# Designing a minibinder against an acyl carrier protein

The binder covered a largely helical surface of an acyl carrier protein from Vallitalea, where a hydrophobic patch lay among charged side chains.

Target sequence: MENMEIEKKVISIVEDYLDDENIEINKESNLRVDTGINSMVLISMILKFEDTFMITIDDDDIPKMITVNDIVTYIGEKLN

Starting binder, 82 residues: SPLTPEERKEEGKEMVEKYRDVLKEILDEKAGLRIEIRVIGDSPFLVLKDKDGNPLLVERVREDPEEVIKPIISFIDKLELQ

Predicted structure:
Amino acid sequence: MENMEIEKKVISIVEDYLDDENIEINKESNLRVDTGINSMVLISMILKFEDTFMITIDDDDIPKMITVNDIVTYIGEKLN
Amino acid sequence: SPLTPEERKEEGKEMVEKYRDVLKEILDEKAGLRIEIRVIGDSPFLVLKDKDGNPLLVERVREDPEEVIKPIISFIDKLELQ
């Protein structure tokens, strides 16, 4: 799966979990500060990423995922 | 000092066993429902899953078990009405 396809799917998933459709999401978006997502929503998104990409995300790696690009990079590495 | 992620995971495992006994009757009627613990930083979360592994409900693990059990029971009761 190409990196651009991963990015599109990640952004779509993040947008599905947002309450405010006026928030624009891109690679530089901070998942917590720019979106207001709390830890409950974050774990729910992680579960959705695991299911969508058929990967396992290590719990210890989750705090390291600050931006959308961090998630995209991580998923790309897992799919390699 | 605060608990480490490993200590939080161990607390979550103890909590799962406690909840399994309480939820047994309901879970037996919905064969295949499972509970697991996921951790973000130092915060453990209880995840209820169906038989296919799809997450159904996520709750923060808390020191008072009743605050965690009530939403789970309410959710499971709603599943039975379907």

The patch included target Met40, Leu42, Ile43, Leu47 and Ile62, with Glu50 and Asp59 nearby. The binder met it mainly with three strands. All structures and binding outcomes here were computed, not measured in a laboratory. Each mutant was built on, and compared with, the best design so far, called the baseline.

## 1. Arg60Leu

Arg60Leu rendered the binder less sticky toward the target in the prediction. On the binder's third strand, Arg60 had only grazed target Ser39 and Met40, yet the mutant could not be placed reliably. Such light contacts did not explain the loss.

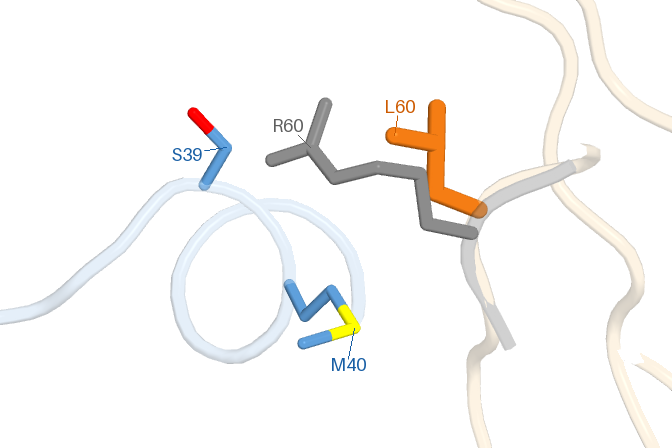
Arg60Leu beside target Ser39 and Met40, with the old side chain gray, the new one orange and target residues blue. Dashes in these pictures mark polar contacts in a single prediction; the text goes by what most predictions agree on, which may be fewer bonds.

## 2. Gly41Ala

Gly41Ala was predicted to be unfavorable for binding. The binder's loop glycine had brushed target Pro63, and with alanine the complex became uncertain. The added methyl group may have taken up room without offering a useful interaction.

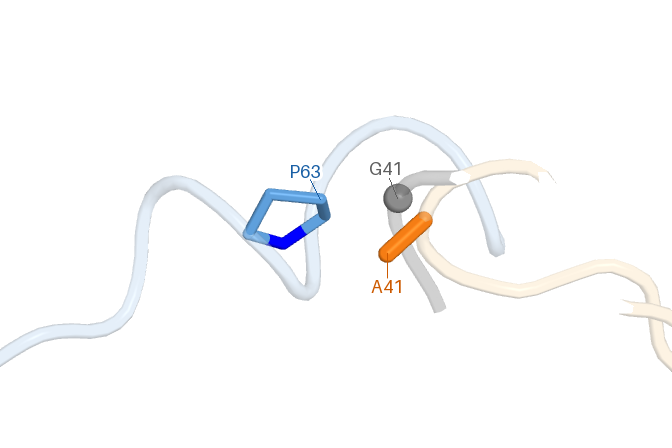
Gly41Ala near target Pro63.

## 3. Phe45Glu

Introducing Phe45Glu sharply lowered the binder's predicted affinity. From the second strand, the ring had rested on target Ser39, Met40 and Ile43; the mutant had no dependable binding arrangement. A charged carboxylate was probably a poor replacement for an aromatic ring on this mostly nonpolar surface.

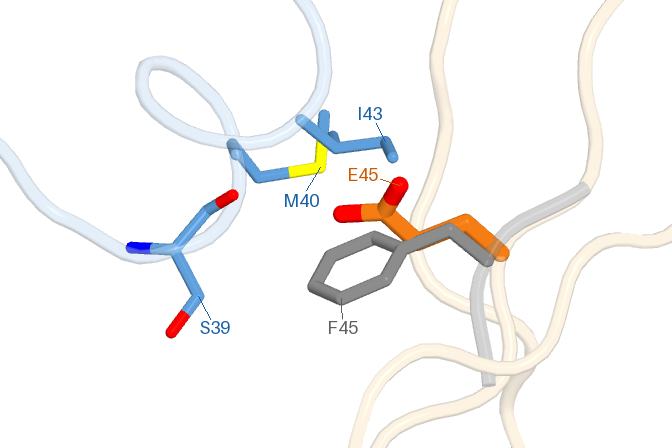
Phe45Glu laid onto the earlier design's pose, with target Ser39, Met40 and Ile43.

## 4. Lys30Phe/Ile40Leu/Glu59Leu

With Lys30Phe/Ile40Leu/Glu59Leu, the modelled interaction was essentially undisturbed. On the binder's first strand, Leu40 kept isoleucine's contacts with target Leu42, Ile43 and Ile62 and added Ser39, while binder Val58 reached target Ile43. Binder position 59 lost its faint contact with target Met40, and loop position 30 made no lasting contact either way. The baseline stood.

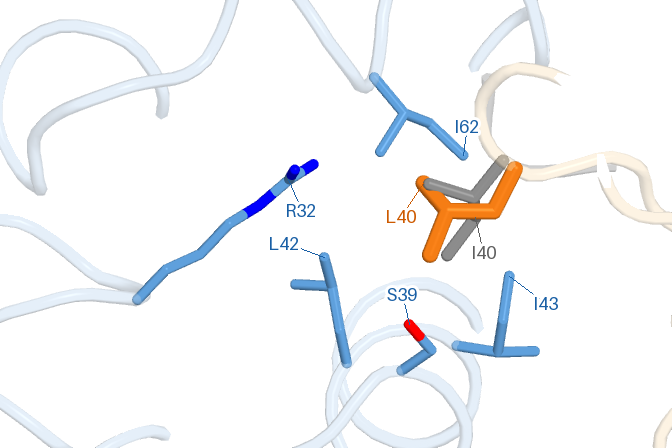
Ile40Leu among target Arg32, Ser39, Leu42, Ile43 and Ile62.

## 5. Gly41Asp

Gly41Asp made the binder stickier in the prediction. Where glycine had merely skimmed target Pro63, aspartate formed a salt bridge with target Arg32 and a hydrogen bond to Ser39. Binder Lys9 also paired with target Asp60, and binder Val58 met target Ile43.

Since alanine had fared worse here, the gain probably came from the carboxylate finding partners, not simply from replacing glycine. This mutant became the baseline.

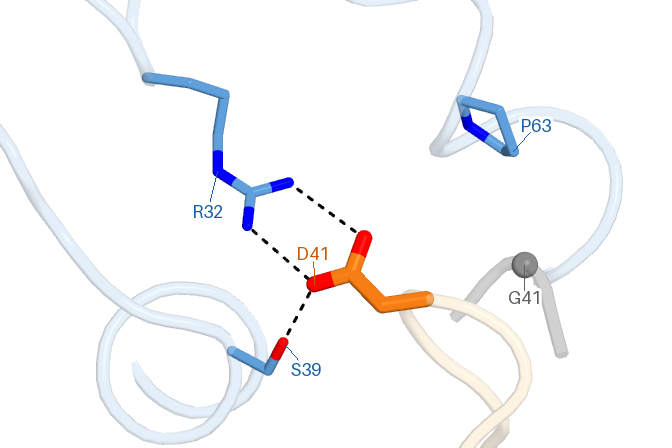
Gly41Asp with target Arg32, Ser39 and Pro63.

## 6. Ile40Leu

Ile40Leu alone was neutral for predicted binding. Leucine again added target Ser39 to the contacts with Leu42, Ile43 and Ile62, while binder Val58 lost hold of target Ile43. The site apparently accepted either of these equally sized hydrophobic side chains, and the baseline kept isoleucine.

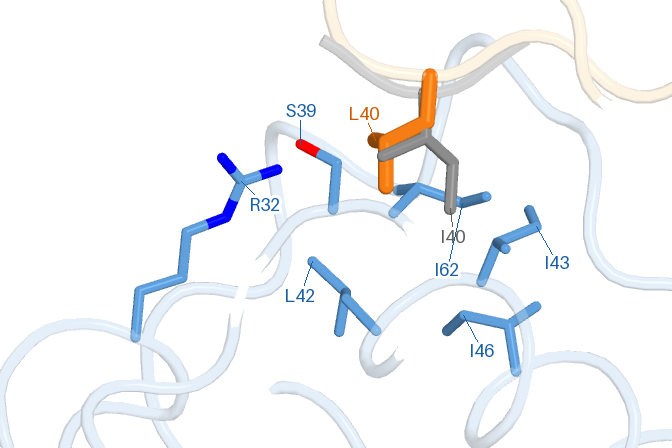
Ile40Leu with target Ser39, Leu42, Ile43, Ile46 and Ile62.

## 7. Lys9Gln/Ile40Leu/Val47Ala

Introducing Lys9Gln/Ile40Leu/Val47Ala raised the predicted affinity. Gln9, in the binder's first helix, gave up the salt bridge to target Asp60, and binder Leu40 sat as in earlier mutants. On the second strand, Ala47 only grazed target Leu47, which valine had pressed against.

Binder Arg38 now lay against that leucine, perhaps using the vacated room, and binder Asn54 hydrogen-bonded to target Lys48. Against this, binder Asp41 lost its bond to target Ser39, and binder Glu36 approached the like-charged target Glu50. No single substitution could be credited, and all three entered the baseline.

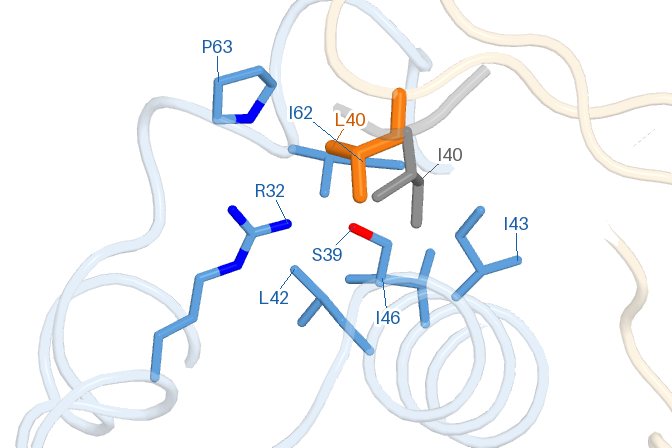
Ile40Leu among target Ser39, Leu42, Ile43, Ile62 and Pro63.

## 8. Arg38Asn/Asn54Gln/Pro55Leu

Arg38Asn/Asn54Gln/Pro55Leu severely undermined the modelled interaction, leaving no trustworthy placement. From the binder's first strand, Arg38 had formed salt bridges with target Glu50 and Asp59, hydrogen-bonded to the Ile57 backbone and leaned on Ile43 and Leu47. Short, neutral asparagine was unlikely to do all that. However, the binder loop that engaged target Leu47 and Lys48 changed too, so the cause was not isolated.

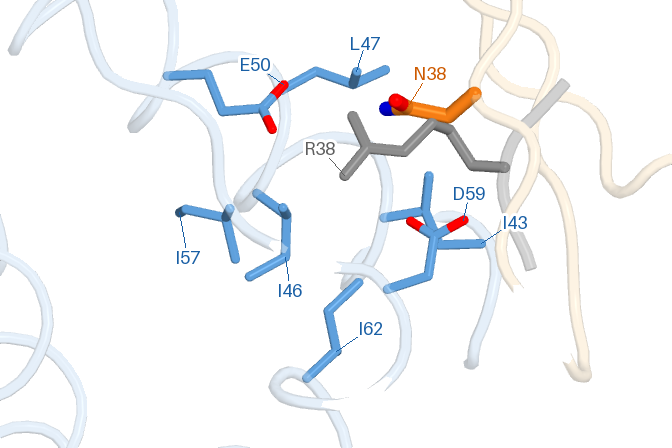
Arg38Asn laid onto the earlier design's pose, with target Ile43, Leu47, Glu50, Ile57 and Asp59.

## 9. Glu36Asp/Val39Ile/Asp52Glu/Val58Ala

Glu36Asp/Val39Ile/Asp52Glu/Val58Ala left the binder less sticky in the prediction. Binder Val58 had nestled against target Met40, Ile43 and Ser44, which alanine hardly reached. Binder Ile39 preserved the backbone hydrogen bond to target Asp59, and Glu52 still skimmed target Asp51.

Binder Asp36 withdrew from target Glu50, and binder Ala47 settled onto target Leu47, but binder Asn54 lost its bond to target Lys48. That loss and the thinner packing at position 58 plausibly outweighed the gains.

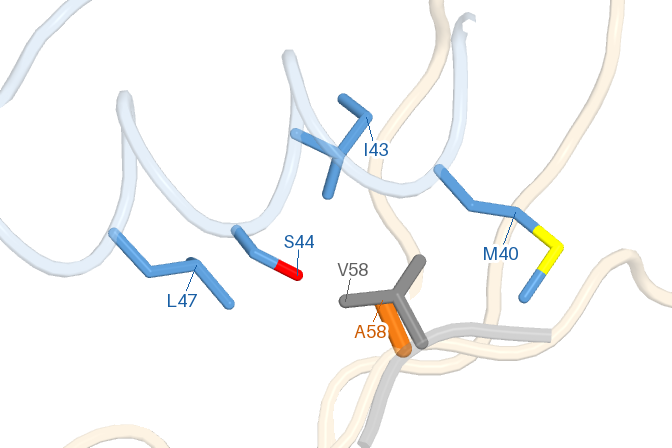
Val58Ala with target Met40, Ile43, Ser44 and Leu47.

## 10. Glu59Leu

Glu59Leu was computed to be neutral for binding. Both side chains at this third-strand position only brushed target Met40, so exchanging charge for hydrophobicity apparently mattered little. The baseline was unchanged.

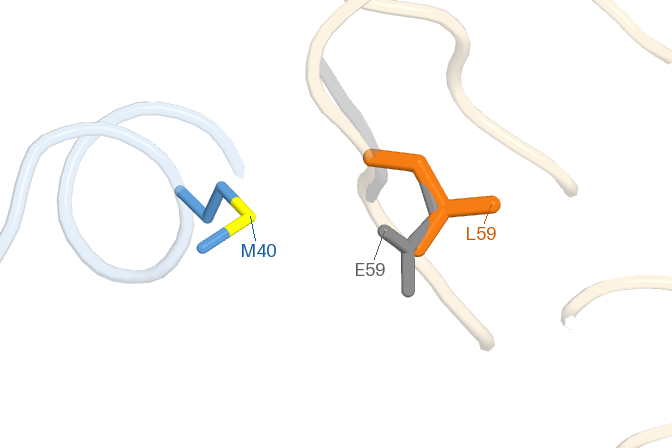
Glu59Leu near target Met40.

## 11. Arg8Ile/Arg38Gln/Phe45Gln/Glu59Ile

Introducing Arg8Ile/Arg38Gln/Phe45Gln/Glu59Ile greatly lowered the predicted affinity, and no convincing complex emerged. Binder Arg8 and Glu59 had made little or no contact. The likelier causes were the glutamines, which removed both the charge facing target Glu50 and Asp59 and the ring covering target Met40 and Ile43.

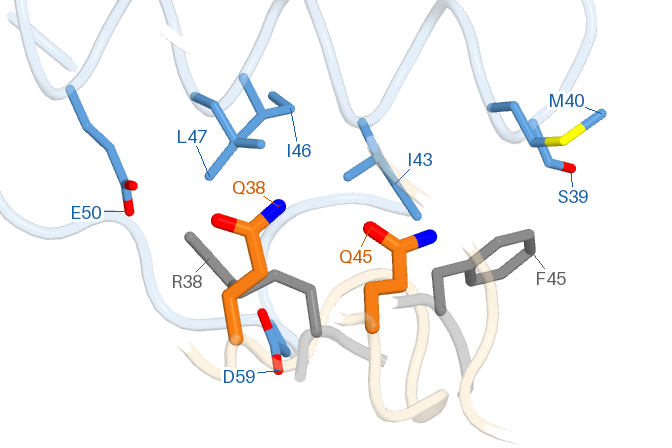
Arg38Gln and Phe45Gln laid onto the earlier design's pose, with target Met40, Ile43, Glu50 and Asp59.

## 12. Leu40Met/Val58Met/Arg60His

Due to Leu40Met/Val58Met/Arg60His, the modelled interaction was greatly weakened, and the binder's position became uncertain. Binder Leu40 and Val58 had sat on either side of target Ile43, and longer, flexible methionines may have fitted poorly there. Binder Arg60 was also lost, which had been costly in mutant 1, so the blame could not be assigned.

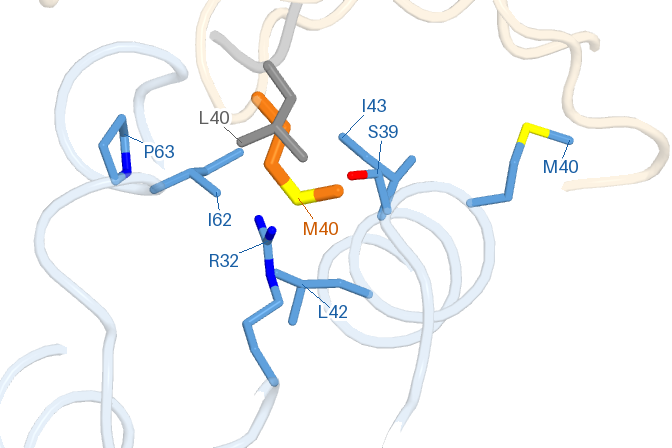
Leu40Met among target Ser39, Leu42, Ile43 and Ile62.

## 13. Pro5Val/Glu59Leu/Lys70Glu/Phe75Ala

Pro5Val/Glu59Leu/Lys70Glu/Phe75Ala rendered the binder stickier, according to the prediction. Binder positions 5, 70 and 75, all helical, had no persistent target contact before or after. Binder Leu59 only skimmed target Met40 and had been neutral alone. These contacts did not explain the gain, though an indirect effect through the binder's fold was possible. All four substitutions joined the baseline.

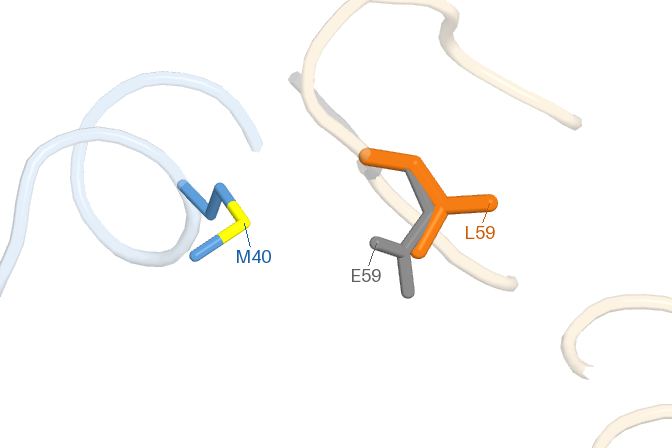
Glu59Leu beside target Met40.

## 14. Arg8Lys/Phe45Ser/Asn54Gln/Leu59Phe

Arg8Lys/Phe45Ser/Asn54Gln/Leu59Phe was strongly unfavorable for predicted binding. Binder Ser45 scarcely reached target Met40 and Ile43, and Phe59 still only grazed that methionine. In this baseline, binder Arg8 had formed a salt bridge with target Asp60, which lysine failed to keep. Binder Gln54 lost the hydrogen bond to target Lys48.

Elsewhere, binder Ala47 closed on target Leu47, while binder Val39 packed less against target Asp59. Losing the ring at position 45 probably contributed, as mutant 3 suggested.

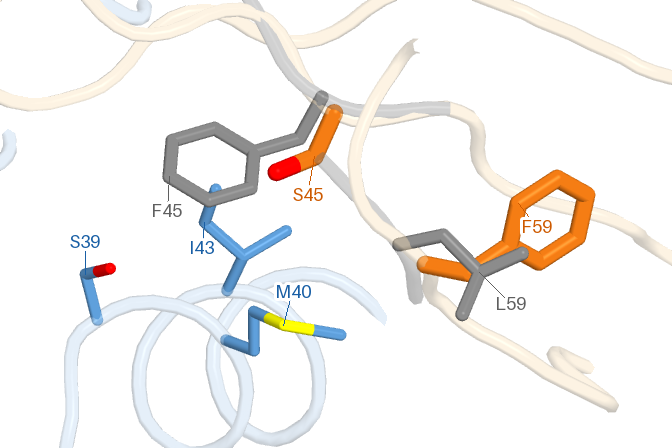
Phe45Ser and Leu59Phe with target Ser39, Met40 and Ile43.

## 15. Leu40Tyr/Lys49Met/Asp52Lys/Asn54Trp

Introducing Leu40Tyr/Lys49Met/Asp52Lys/Asn54Trp cut the predicted affinity steeply, and the mutant could not be positioned with confidence. Tyrosine may have been too bulky for the site formed by target Leu42, Ile43 and Ile62. Tryptophan replaced the asparagine bonded to target Lys48, whereas binder Lys49 and Asp52 had only brushed target Leu47 and Asp51, respectively. The effects could not be separated.

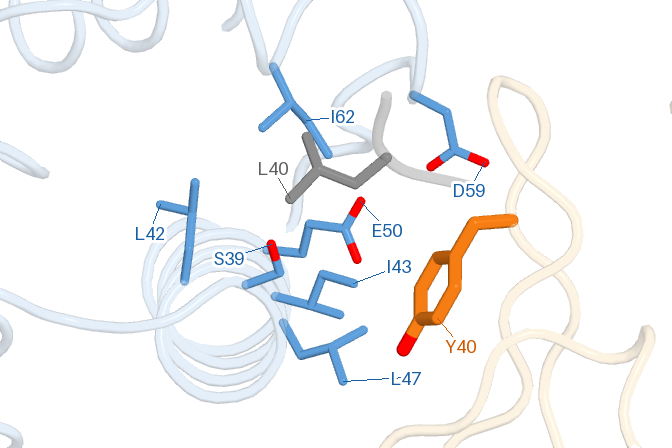
Leu40Tyr laid onto the earlier design's pose, with target Ser39, Leu42, Ile43 and Ile62.

## 16. Lys18Arg/Pro55Ala/Val68Leu

With Lys18Arg/Pro55Ala/Val68Leu, the modelled interaction was badly undermined. Binder Pro55 had rested on target Leu47 and Lys48, but alanine met Ser44 instead. Proline's rigid ring may have both held the loop in shape and covered the leucine. The helical binder positions 18 and 68 made no lasting target contact, although indirect effects remained possible.

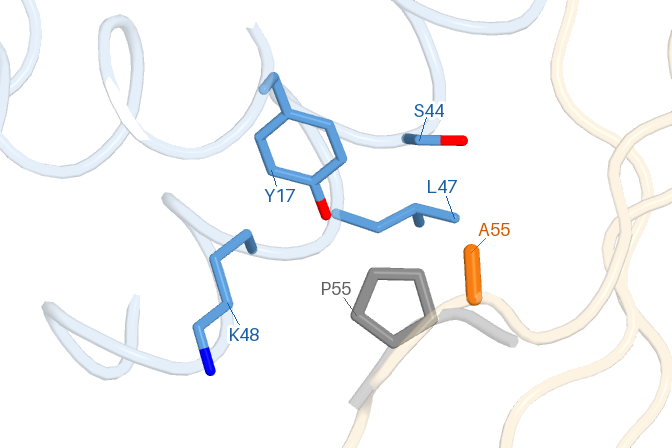
Pro55Ala with target Tyr17, Ser44, Leu47 and Lys48.

## What the target wanted from a binder

The best design was mutant 13, carrying Pro5Val/Lys9Gln/Ile40Leu/Gly41Asp/Val47Ala/Glu59Leu/Lys70Glu/Phe75Ala. Its interface was modelled with confidence, and its predicted binding was far better than the starting binder's.

Final sequence: SPLTVEERQEEGKEMVEKYRDVLKEILDEKAGLRIEIRVLDDSPFLALKDKDGNPLLVLRVREDPEEVIEPIISAIDKLELQ

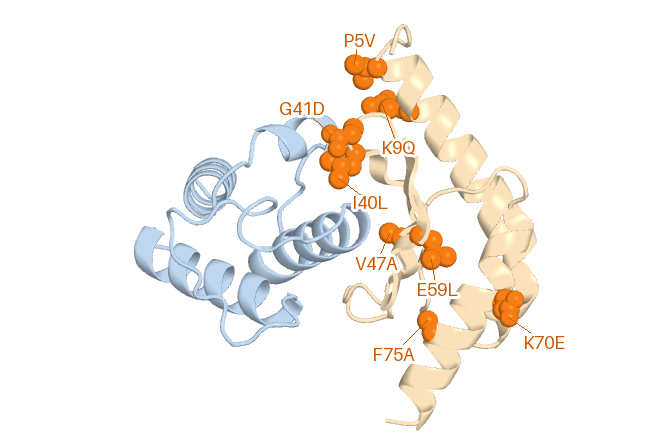
The final complex, with the target pale blue, the binder pale orange and side chains that differ from the start as orange spheres.

The predictions favored hydrophobic cover for the patch around target Ile43: phenylalanine at binder position 45, leucine or isoleucine at 40, valine at 58 and proline at 55. Binder Val39 added a backbone hydrogen bond to target Asp59.

Around the patch, they favored complementary partners: binder Arg38 for target Glu50 and Asp59, binder Asp41 for target Arg32, binder Arg8 for target Asp60 and binder Asn54 for target Lys48. Of these, only Asp41 was tested alone.

Single substitutions argued against glutamate at binder position 45, alanine at 41 and leucine in place of Arg60. Combined mutants argued, less conclusively, against neutralizing Arg38, putting small or polar residues at 45, shrinking 55 or 58, and placing methionine or tyrosine at 40.